Interviewer: The target is a transcriptional regulator from Streptomycetaceae, or possibly one domain of it: MPVYSSLTHALAAALVDVLWFIEGSEDEQMDPDDAVKALEGVAHLVSKLSGDQRSELIGLLGAMAEAESDPARREFLEGFPEGFGLIDEAV

The starting binder is an antibody Fv: VH: QVQLVQSGAEVKKPGASVKVSCKASGYTFTSSFINWVRQAPGQGLEWMGWIRPGNGMADYAQKVQGRVTMTADTSTSTAYMDLRSLRSDDTAVYYCARLTVSGNPDYPDVWGQGTTVTVSS VL: DIVMTQTPLSLSVTPGQPASISCKSSQSVLKVRGHILLYWYLQKPGQPPQLLIYEASKRYSGVPDRFSGSGSGTDFTLKISRVEAEDVGIYYCMQFRLLLSTFGQGTKVEIK

Modelled complex:
Amino acid sequence: MPVYSSLTHALAAALVDVLWFIEGSEDEQMDPDDAVKALEGVAHLVSKLSGDQRSELIGLLGAMAEAESDPARREFLEGFPEGFGLIDEAV
Amino acid sequence: QVQLVQSGAEVKKPGASVKVSCKASGYTFTSSFINWVRQAPGQGLEWMGWIRPGNGMADYAQKVQGRVTMTADTSTSTAYMDLRSLRSDDTAVYYCARLTVSGNPDYPDVWGQGTTVTVSS
Amino acid sequence: DIVMTQTPLSLSVTPGQPASISCKSSQSVLKVRGHILLYWYLQKPGQPPQLLIYEASKRYSGVPDRFSGSGSGTDFTLKISRVEAEDVGIYYCMQFRLLLSTFGQGTKVEIK
């Protein structure tokens, strides 16, 4: 594994891995109520980020998506900002 | 048996506050969200917000943001909705609800009986 | 803001006849692990709402098979194959997004 450029990058990558595991789990492995509570709970916490913090995370997610070779995981990464409440809807 | 039992009807004047309680039983109170939904006379259902009793996090509908506080007391398994600066258009039946995502019988969809709040001068 | 639009807002049905209610979302309804977070509720007179359909198309426990839901994306439909007297009330569609719940305006179903 490459050395991460920052602690923030490493933690964001780890968070994505955990959320990707939850997203990819079958109903037999993880109850949908539990999966939604976990994913939406993270989205709630992430929605509290400042504008600068949101921009930093969006940039990291974009870089991860560009480097991602698995189409399904790339789509997850590309949709992450909207799906986890990092983007305000356009006025 | 999962139950949500709400406090009784309230009559208030404009500018006052109301605090509605919702006592949960039959499940682990901290394992689920409690949603608050209101319904003005002759109107549809309006979501107001939720509280996560396990950690006290809450989120509110934009229309009531700044006037509402949702809290939980884990020692009594009771959720509260405190609405301040009441106006006549806050007259409604207020429901607490434990909403299901999966329809799993272990996570039943349960609503309180409703609490009528009347705001009149 | 998400807007849920129901049509019709009122429906008067002869007993034993079908009824159909449309729900249109201003944005695609969220899908988590293939589970569509779209729900149908019935509120009978003087009662709190009760769940009929979850995940757009699945009947909740105890709901008769004359109720069915369908749809995806932004367009959803609740059908009652044969309306009975006990089906009178107001029907709501609802969705979750980022734990926010949004209800449609409601459709009042009456027997004529």
């Amino acid at each position: 594994m490459p050395v991460y450029s920052s602690l923030t990058h490493a933690l964001a990558a780890a968070l994505v891995d955990v959320l990707w595991f939850i997203e990819g789990s079958e109903d037999e492995q993880m109850d949908p109520d539990d999966a939604v509570k976990a994913l939406e709970g993270v989205a709630h916490l992430v929605s509290k980020l400042s504008g600068d913090q949101r921009s930093e995370l969006i940039g990291l997610l974009g870089a991860m998506a560009e480097a991602e070779s698995d189409p399904a995981r790339r789509e997850f990464l590309e949709g992450f900002p909207e799906g986890f409440g990092l983007i305000d809807e356009a006025v | 048996q999962v139950q949500l039992v709400q406090s009784g009807a309230e009559v208030k004047k404009p500018g006052a506050s109301v605090k509605v309680s919702c006592k949960a039983s039959g499940y682990t109170f901290t394992s689920s969200f409690i949603n608050w939904v209101r319904q003005a006379p002759g109107q549809g259902l309006e979501w107001m917000g939720w509280i996560r009793p396990g950690n006290g996090m809450a989120d509110y509908a934009q229309k009531v943001q700044g006037r509402v506080t949702m809290t939980a007391d884990t020692s009594t398994s009771t959720a509260y909705m405190d609405l301040r600066s009441l106006r006549s258009d806050d007259t409604a039946v207020y429901y607490c609800a434990r909403l299901t995502v999966s329809g799993n019988p272990d996570y039943p969809d349960v609503w309180g009986q409703g609490t009528t709040v009347t705001v009149s001068s | 803001d998400i807007v849920m639009t129901q049509t019709p807002l009122s429906l008067s049905v002869t007993p034993g006849q079908p009824a159909s209610i449309s729900c249109k979302s201003s944005q695609s309804v969220l899908k988590v692990r293939g589970h569509i977070l779209l729900y149908w509720y019935l509120q009978k007179p003087g009662q709190p709402p009760q769940l009929l359909i979850y995940e757009a198309s699945k009947r909740y426990s105890g709901v008769p098979d004359r109720f069915s839901g369908s749809g995806s994306g932004t367009d959803f439909t609740l059908k009652i194959s044969r309306v009975e007297a006990e089906d009178v009330g107001i029907y709501y569609c609802m969705q979750f997004r980022l734990l926010l719940s949004t209800f449609g305006q409601g459709t009042k179903v009456e027997i004529k």

Designer: Every structure and every effect on binding here is predicted by a model, not measured.

Interviewer: Numbering each chain sequentially, the first step is light p.Gln27Phe. How does it fare?

Designer: It ranks lower than the starting design, which remains the incumbent, the best design so far. The mutation trades a polar amide in CDR-L1 for a large aromatic ring. Neither version is placed reliably on the target, so there are no trustworthy contacts to explain the loss.

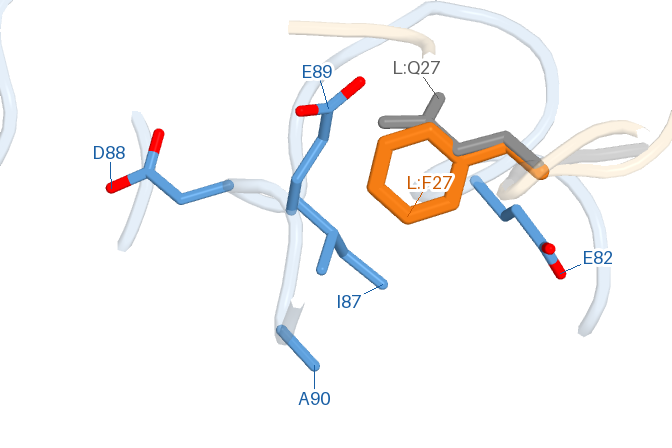
Light p.Gln27Phe, with the old binder laid onto the new pose, the old side chain in gray, the new one in orange, and target Glu82 and Ile87 to Ala90 in blue. In every panel, a dashed line is a polar contact in that particular model; only those that persist from model to model count as bonds in the text.

Interviewer: What about heavy p.Phe33His, in CDR-H1?

Designer: That scores below the incumbent. Histidine keeps a flat ring at this position, but a smaller and more polar one. Hydrophobic surface may matter here, though that is only a guess while the binding pose is uncertain both before and after.

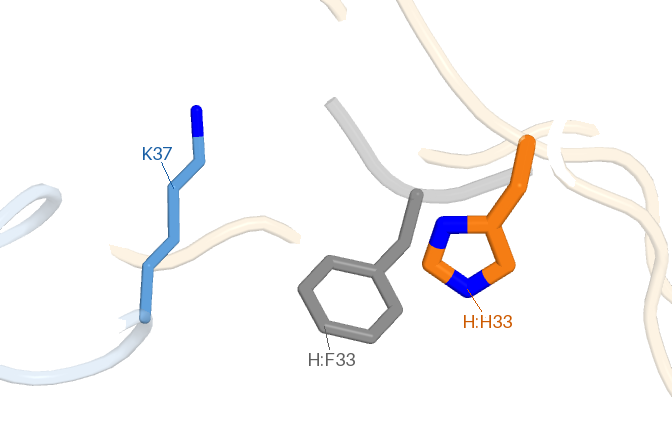
Heavy p.Phe33His, shown with target Lys37.

Interviewer: How does heavy p.Ser102Met + light p.Leu98Asp do?

Designer: Predicted binding is weaker. CDR-H3 exchanges a small hydroxyl side chain for a long nonpolar one, while CDR-L3 exchanges a nonpolar side chain for a negative charge. The two mutations arrive together and the pose is unresolved, so neither can be blamed alone.

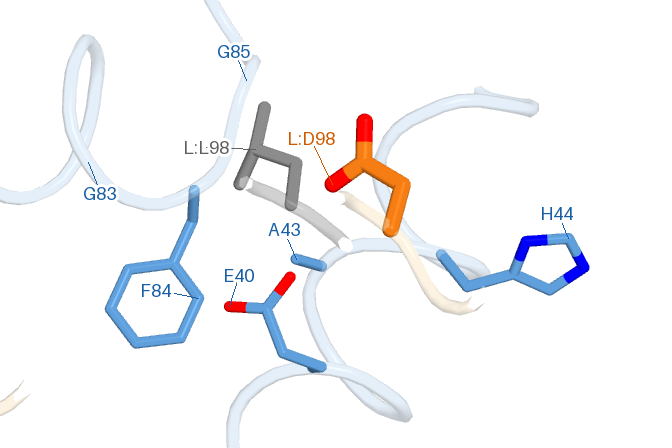
Light p.Leu98Asp, with target Glu40, Ala43, His44 and Gly83 to Gly85.

Interviewer: And heavy p.Thr100Gly + heavy p.Val101Lys?

Designer: The pair is computed to be unfavorable. These CDR-H3 neighbors both start with side chains that branch close to the backbone and restrict its movement. Glycine adds flexibility, and lysine adds length and positive charge. Either could disturb the loop, but the model offers no dependable complex to check that against.

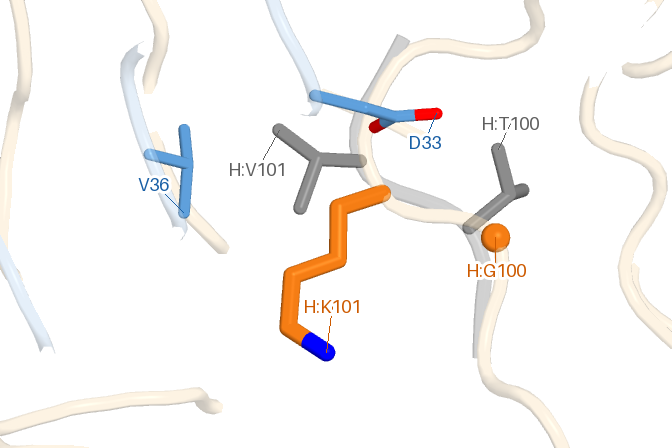
Heavy p.Thr100Gly + heavy p.Val101Lys, with target Asp33 and Val36.

Interviewer: What happens with light p.Leu98Val?

Designer: It gives a predicted loss. Valine keeps this CDR-L3 position hydrophobic, but it is shorter than leucine and branches earlier. The binder's placement stays uncertain, so I can't point to a contact it loses.

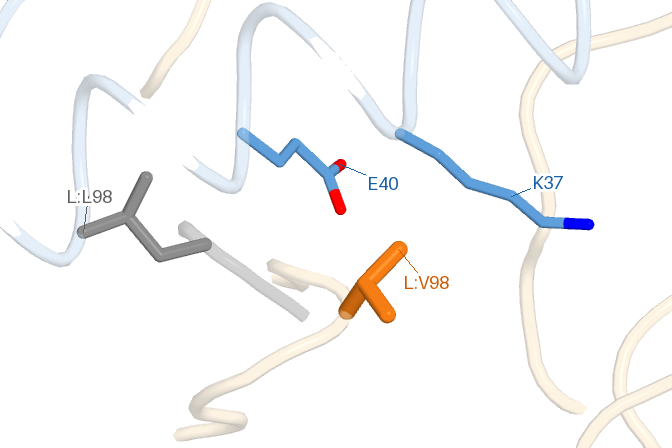
Light p.Leu98Val, overlaid in the new pose, with target Lys37 and Glu40.

Interviewer: And light p.Leu98Ile, at the same position?

Designer: It also ranks lower, again without a reliable pose. Isoleucine has the same atoms as leucine in a different arrangement. Since valine and isoleucine each lose as single mutations, I infer that leucine's shape may matter as well as its hydrophobicity.

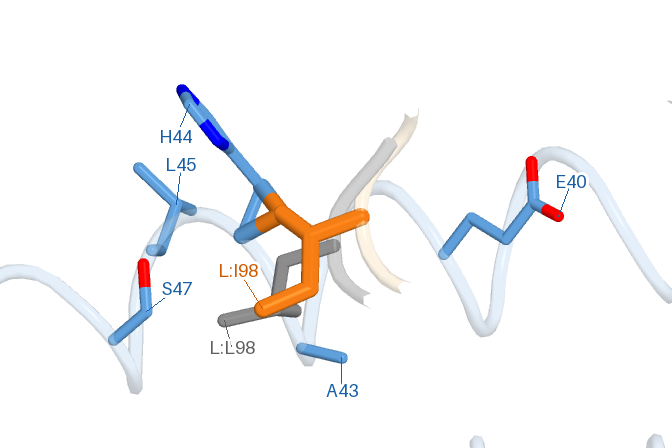
Light p.Leu98Ile, overlaid in the new pose, with target Glu40, Ala43, His44, Leu45 and Ser47.

Interviewer: One residue along, what does light p.Leu99Lys do?

Designer: It scores below the incumbent. A branched hydrocarbon in CDR-L3 becomes a flexible chain with a charged tip. Such a charge is generally costly to bury without a partner, but the modelled complex is too uncertain to say whether that applies.

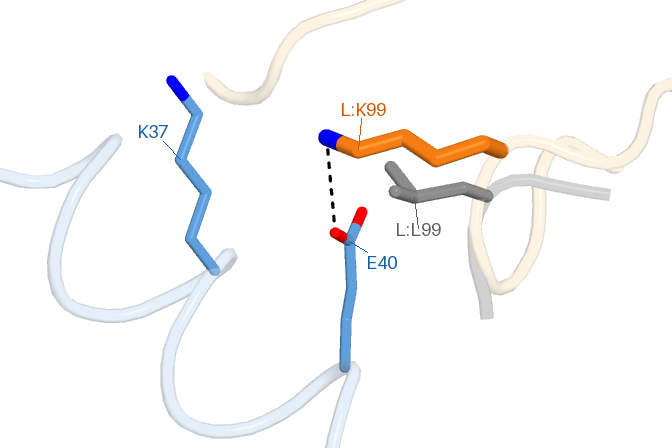
Light p.Leu99Lys, overlaid in the new pose, with target Lys37 and Glu40.

Interviewer: How about light p.Leu99Ile?

Designer: Predicted binding is weaker here too. This mutation preserves size and hydrophobicity, so added charge cannot be the explanation for every loss at this position. With no settled pose, the structural cause stays open.

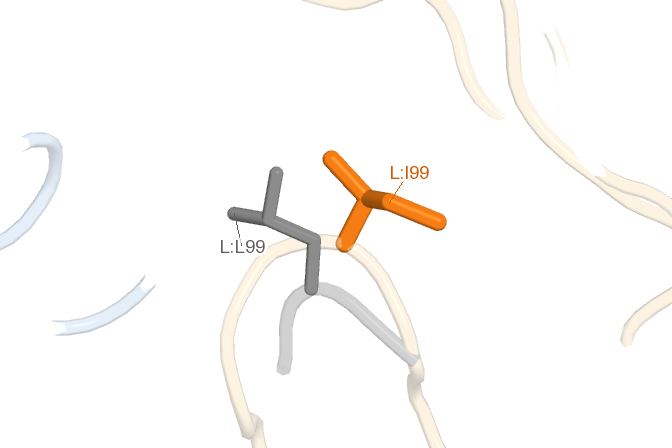
Light p.Leu99Ile, overlaid in the new pose, with no target residue near enough to draw.

Interviewer: Where does light p.His35Lys + light p.Leu99Tyr rank?

Designer: Lower than the incumbent. It puts a positive charge in CDR-L1 and a bulky aromatic side chain in CDR-L3. Every variant that replaces light Leu99 has lost, which hints that leucine suits the position. Still, this step doesn't separate its two mutations, and it yields no dependable contacts.

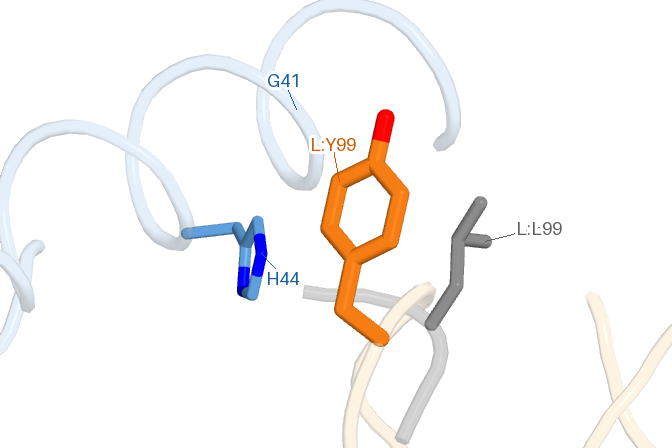
Light p.Leu99Tyr, overlaid in the new pose, with target Gly41 and His44.

Interviewer: What is the result of heavy p.Arg52Lys + light p.Arg97Ser?

Designer: A predicted loss, so the starting design is still the incumbent. The CDR-H2 position keeps its positive charge on a different group, while the CDR-L3 position loses both charge and length. The docking remains ambiguous, and I can't divide the effect between them.

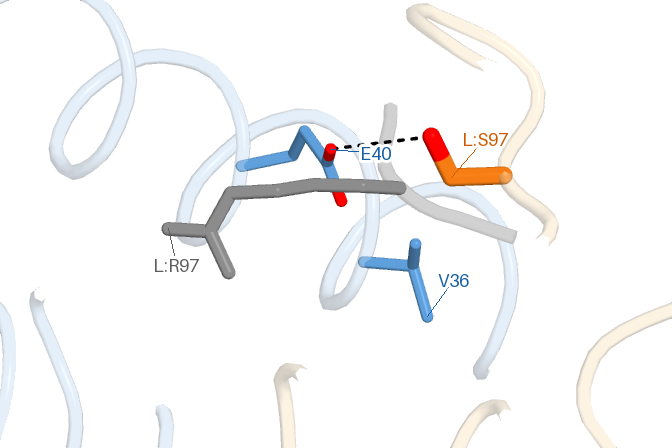
Light p.Arg97Ser, overlaid in the new pose, with target Val36 and Glu40.

Interviewer: And heavy p.Arg52Asp?

Designer: It ranks far higher and becomes the incumbent. The model now places the binder confidently, with heavy Asp52 in CDR-H2 forming a salt bridge to Lys37 on a target helix.

A plausible reading is that the long, positive arginine is repelled by that lysine or crowds it, whereas the short, negative aspartate complements it. That also fits the preceding step, where lysine keeps the position positive and the pose stays unresolved. The mutation is isolated here, so it earns the credit, although the mechanism is an inference.

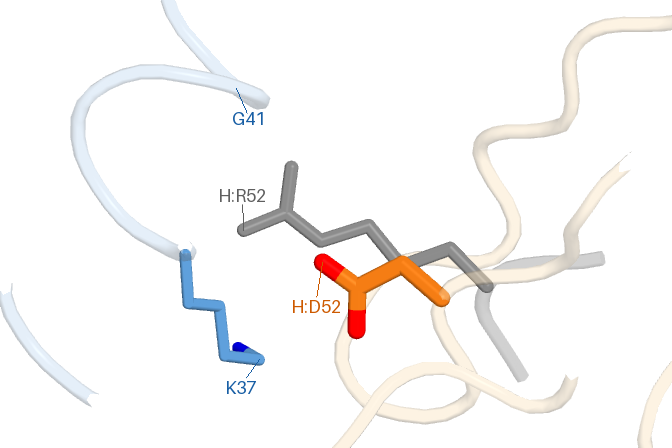
Heavy p.Arg52Asp, with target Lys37 and Gly41.

Interviewer: With heavy Asp52 carried forward, what does heavy p.Tyr107Asn + light p.Ser101Lys do?

Designer: It brings a large predicted gain, and both mutations join the incumbent. In CDR-H3, heavy Tyr107 lies against target Asp31, Asp33 and Asp34, and hydrogen-bonds to Asp34. The smaller asparagine hydrogen-bonds to target Asp31 instead and still rests against Asp33. In CDR-L3, light Ser101 has no consistent contact with the target, whereas lysine reaches target Glu40 and forms a salt bridge.

Both changes look suited to an acidic surface, one supplying a compact hydrogen bond donor and the other an opposite charge, but neither is tested alone. Elsewhere, heavy Ser102 loses its hydrogen bond to target Asp31, and heavy Asp52 loses its salt bridge to target Lys37. That bridge therefore seems dispensable, and part of the earlier gain may come from simply removing arginine.

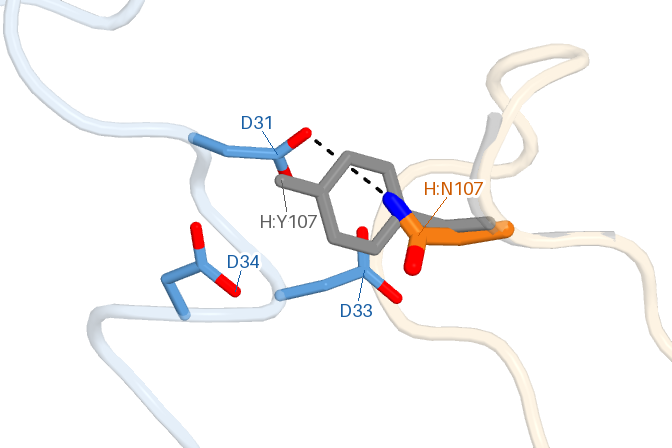
Heavy p.Tyr107Asn, with target Asp31, Asp33 and Asp34.

Interviewer: On that background, how does light p.His35Lys fare by itself?

Designer: It ranks about level with the incumbent and is not carried forward. The CDR-L1 histidine hydrogen-bonds to target Asp27 and sits against target Pro32. Lysine keeps the proline contact and makes a salt bridge to the same aspartate.

Nearby, light Arg33 rearranges. It gains a hydrogen bond to the backbone of target Glu26 and contact with Ala35, but stops packing against target Ser25 and Met30. The gains and losses may cancel, which shows why a new salt bridge has to be judged together with its surroundings.

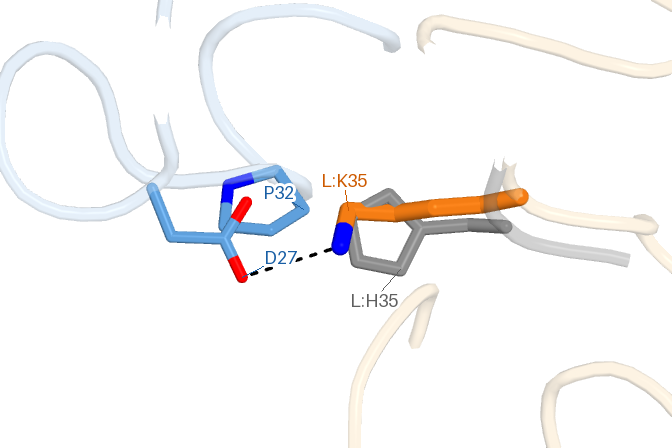
Light p.His35Lys, with target Asp27 and Pro32.

Interviewer: What about heavy p.Ser102Leu?

Designer: Predicted binding is far weaker. This CDR-H3 serine touches target Pro32 and hydrogen-bonds to target Asp33 through both its backbone and its side chain. Leucine retains only the proline contact, and heavy Val101 and light His35 both lose their packing against that proline.

Heavy Asn107 gains a hydrogen bond to target Asp33, and the bridge from heavy Asp52 to target Lys37 returns, but they don't make up the difference. The position probably needs a small polar residue that can bond to the aspartate while leaving room for its neighbors.

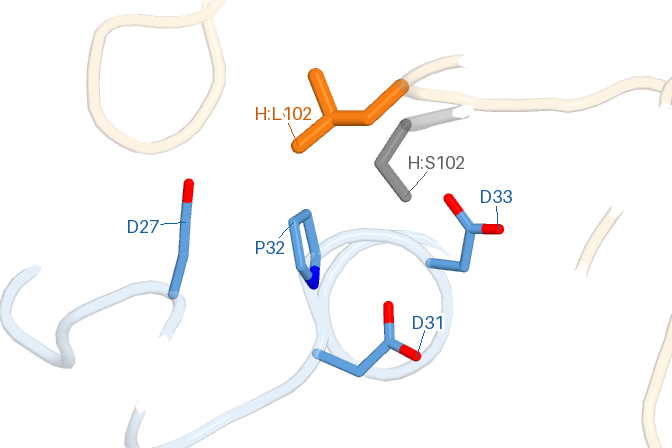
Heavy p.Ser102Leu, with target Asp27, Asp31, Pro32 and Asp33.

Interviewer: How does heavy p.Asp59Lys + light p.Phe96Pro compare?

Designer: It scores far below the incumbent. Heavy Asp59 in CDR-H2 lies against target His44 and hydrogen-bonds to it; lysine keeps the contact without the bond. Light Phe96 in CDR-L3 covers target Val36 and Glu40, whereas proline only grazes Glu40.

So the binder gives up both a polar interaction and aromatic packing along the target helix. Proline also constrains the backbone and could reshape its loop. Either mutation, or both, might account for the drop.

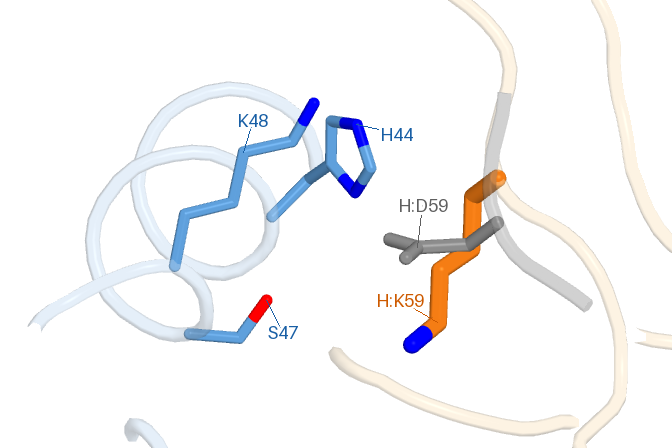
Heavy p.Asp59Lys, with target His44, Ser47 and Lys48.

Interviewer: And light p.Arg33Asn + light p.Arg97Gly?

Designer: That is computed to be unfavorable, so the incumbent stays. Light Arg33 in CDR-L1 forms a salt bridge with target Asp27 and lies along target Glu23, Ser25 and Met30. It hydrogen-bonds to the backbones of the latter two, and its own backbone bonds to Glu23. The shorter, neutral asparagine manages only contact with target Gly24 and the bond to the Ser25 backbone.

Light Arg97 merely brushes target Glu82, and glycine there scarcely reaches target Glu40. Elsewhere, heavy Asp59 gains a salt bridge to target Lys48, and light Leu37 meets target Val36. Losing the light Arg33 network seems the likelier cause, though the paired step can't establish that.

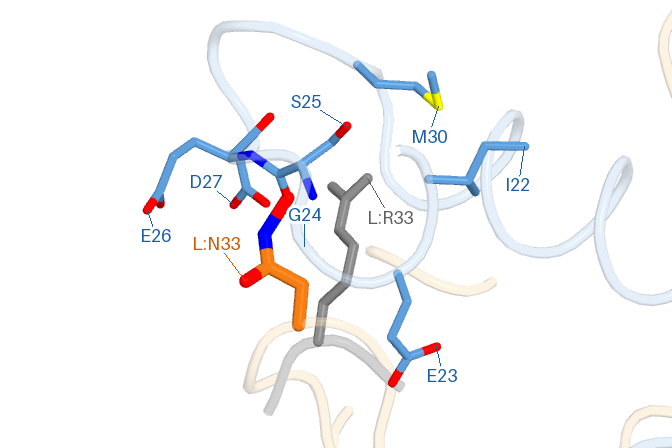
Light p.Arg33Asn, with target Ile22 to Asp27 and Met30.

Interviewer: Which design ranks highest overall?

Designer: The one carrying heavy p.Arg52Asp + heavy p.Tyr107Asn + light p.Ser101Lys, which scores far above the start and has a confidently predicted interface. Its sequence is: VH: QVQLVQSGAEVKKPGASVKVSCKASGYTFTSSFINWVRQAPGQGLEWMGWIDPGNGMADYAQKVQGRVTMTADTSTSTAYMDLRSLRSDDTAVYYCARLTVSGNPDNPDVWGQGTTVTVSS VL: DIVMTQTPLSLSVTPGQPASISCKSSQSVLKVRGHILLYWYLQKPGQPPQLLIYEASKRYSGVPDRFSGSGSGTDFTLKISRVEAEDVGIYYCMQFRLLLKTFGQGTKVEIK

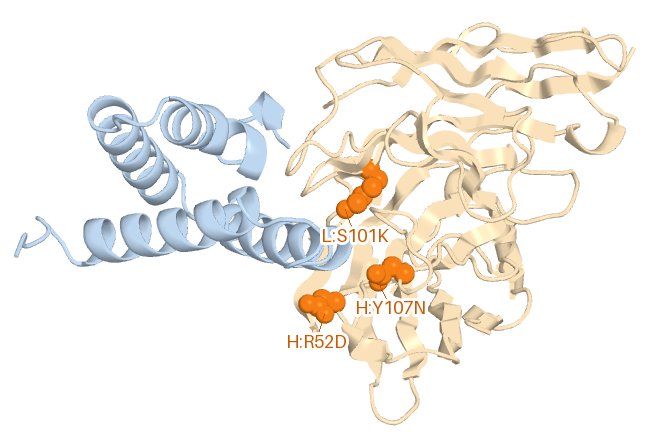
The whole final complex, with the target in pale blue, the binder in pale orange and the side chains that differ from the start as orange spheres.

Interviewer: What does this target want from a binder?

Designer: Along the target's acidic stretch from Glu23 to Asp33, the predictions favor hydrogen bond donors and well-placed positive charge. Light Arg33 and His35 engage target Asp27, with lysine an about equal substitute for that histidine. Compact polar residues serve in CDR-H3, where heavy Thr100 and Ser102 bond to target Asp33, and heavy Asn104 and Asn107 to target Asp31.

Along the target helix, they favor hydrophobic and aromatic packing. Heavy Val101, light Val32 and light Phe96 meet target Val36, heavy Phe33 lies against target Lys37 and Glu40, and heavy Trp50 and Met57 contact target His44. Light Leu98 and Leu99 both reach target Ala43. Polar partners complete this face: light Lys101 for target Glu40, heavy Asp59 for target His44, and the backbones of heavy Thr30 and Ser31 for target Lys37. At heavy position 52, aspartate is strongly preferred to arginine, although its salt bridge is absent from the final model.

The predictions argue against positive charge at heavy position 52 and a bulky nonpolar residue at heavy position 102. Less firmly, because the evidence comes from uncertain poses or paired mutations, they favor leaving heavy Phe33 and Asp59, and light Arg33, Phe96, Leu98 and Leu99, as they are.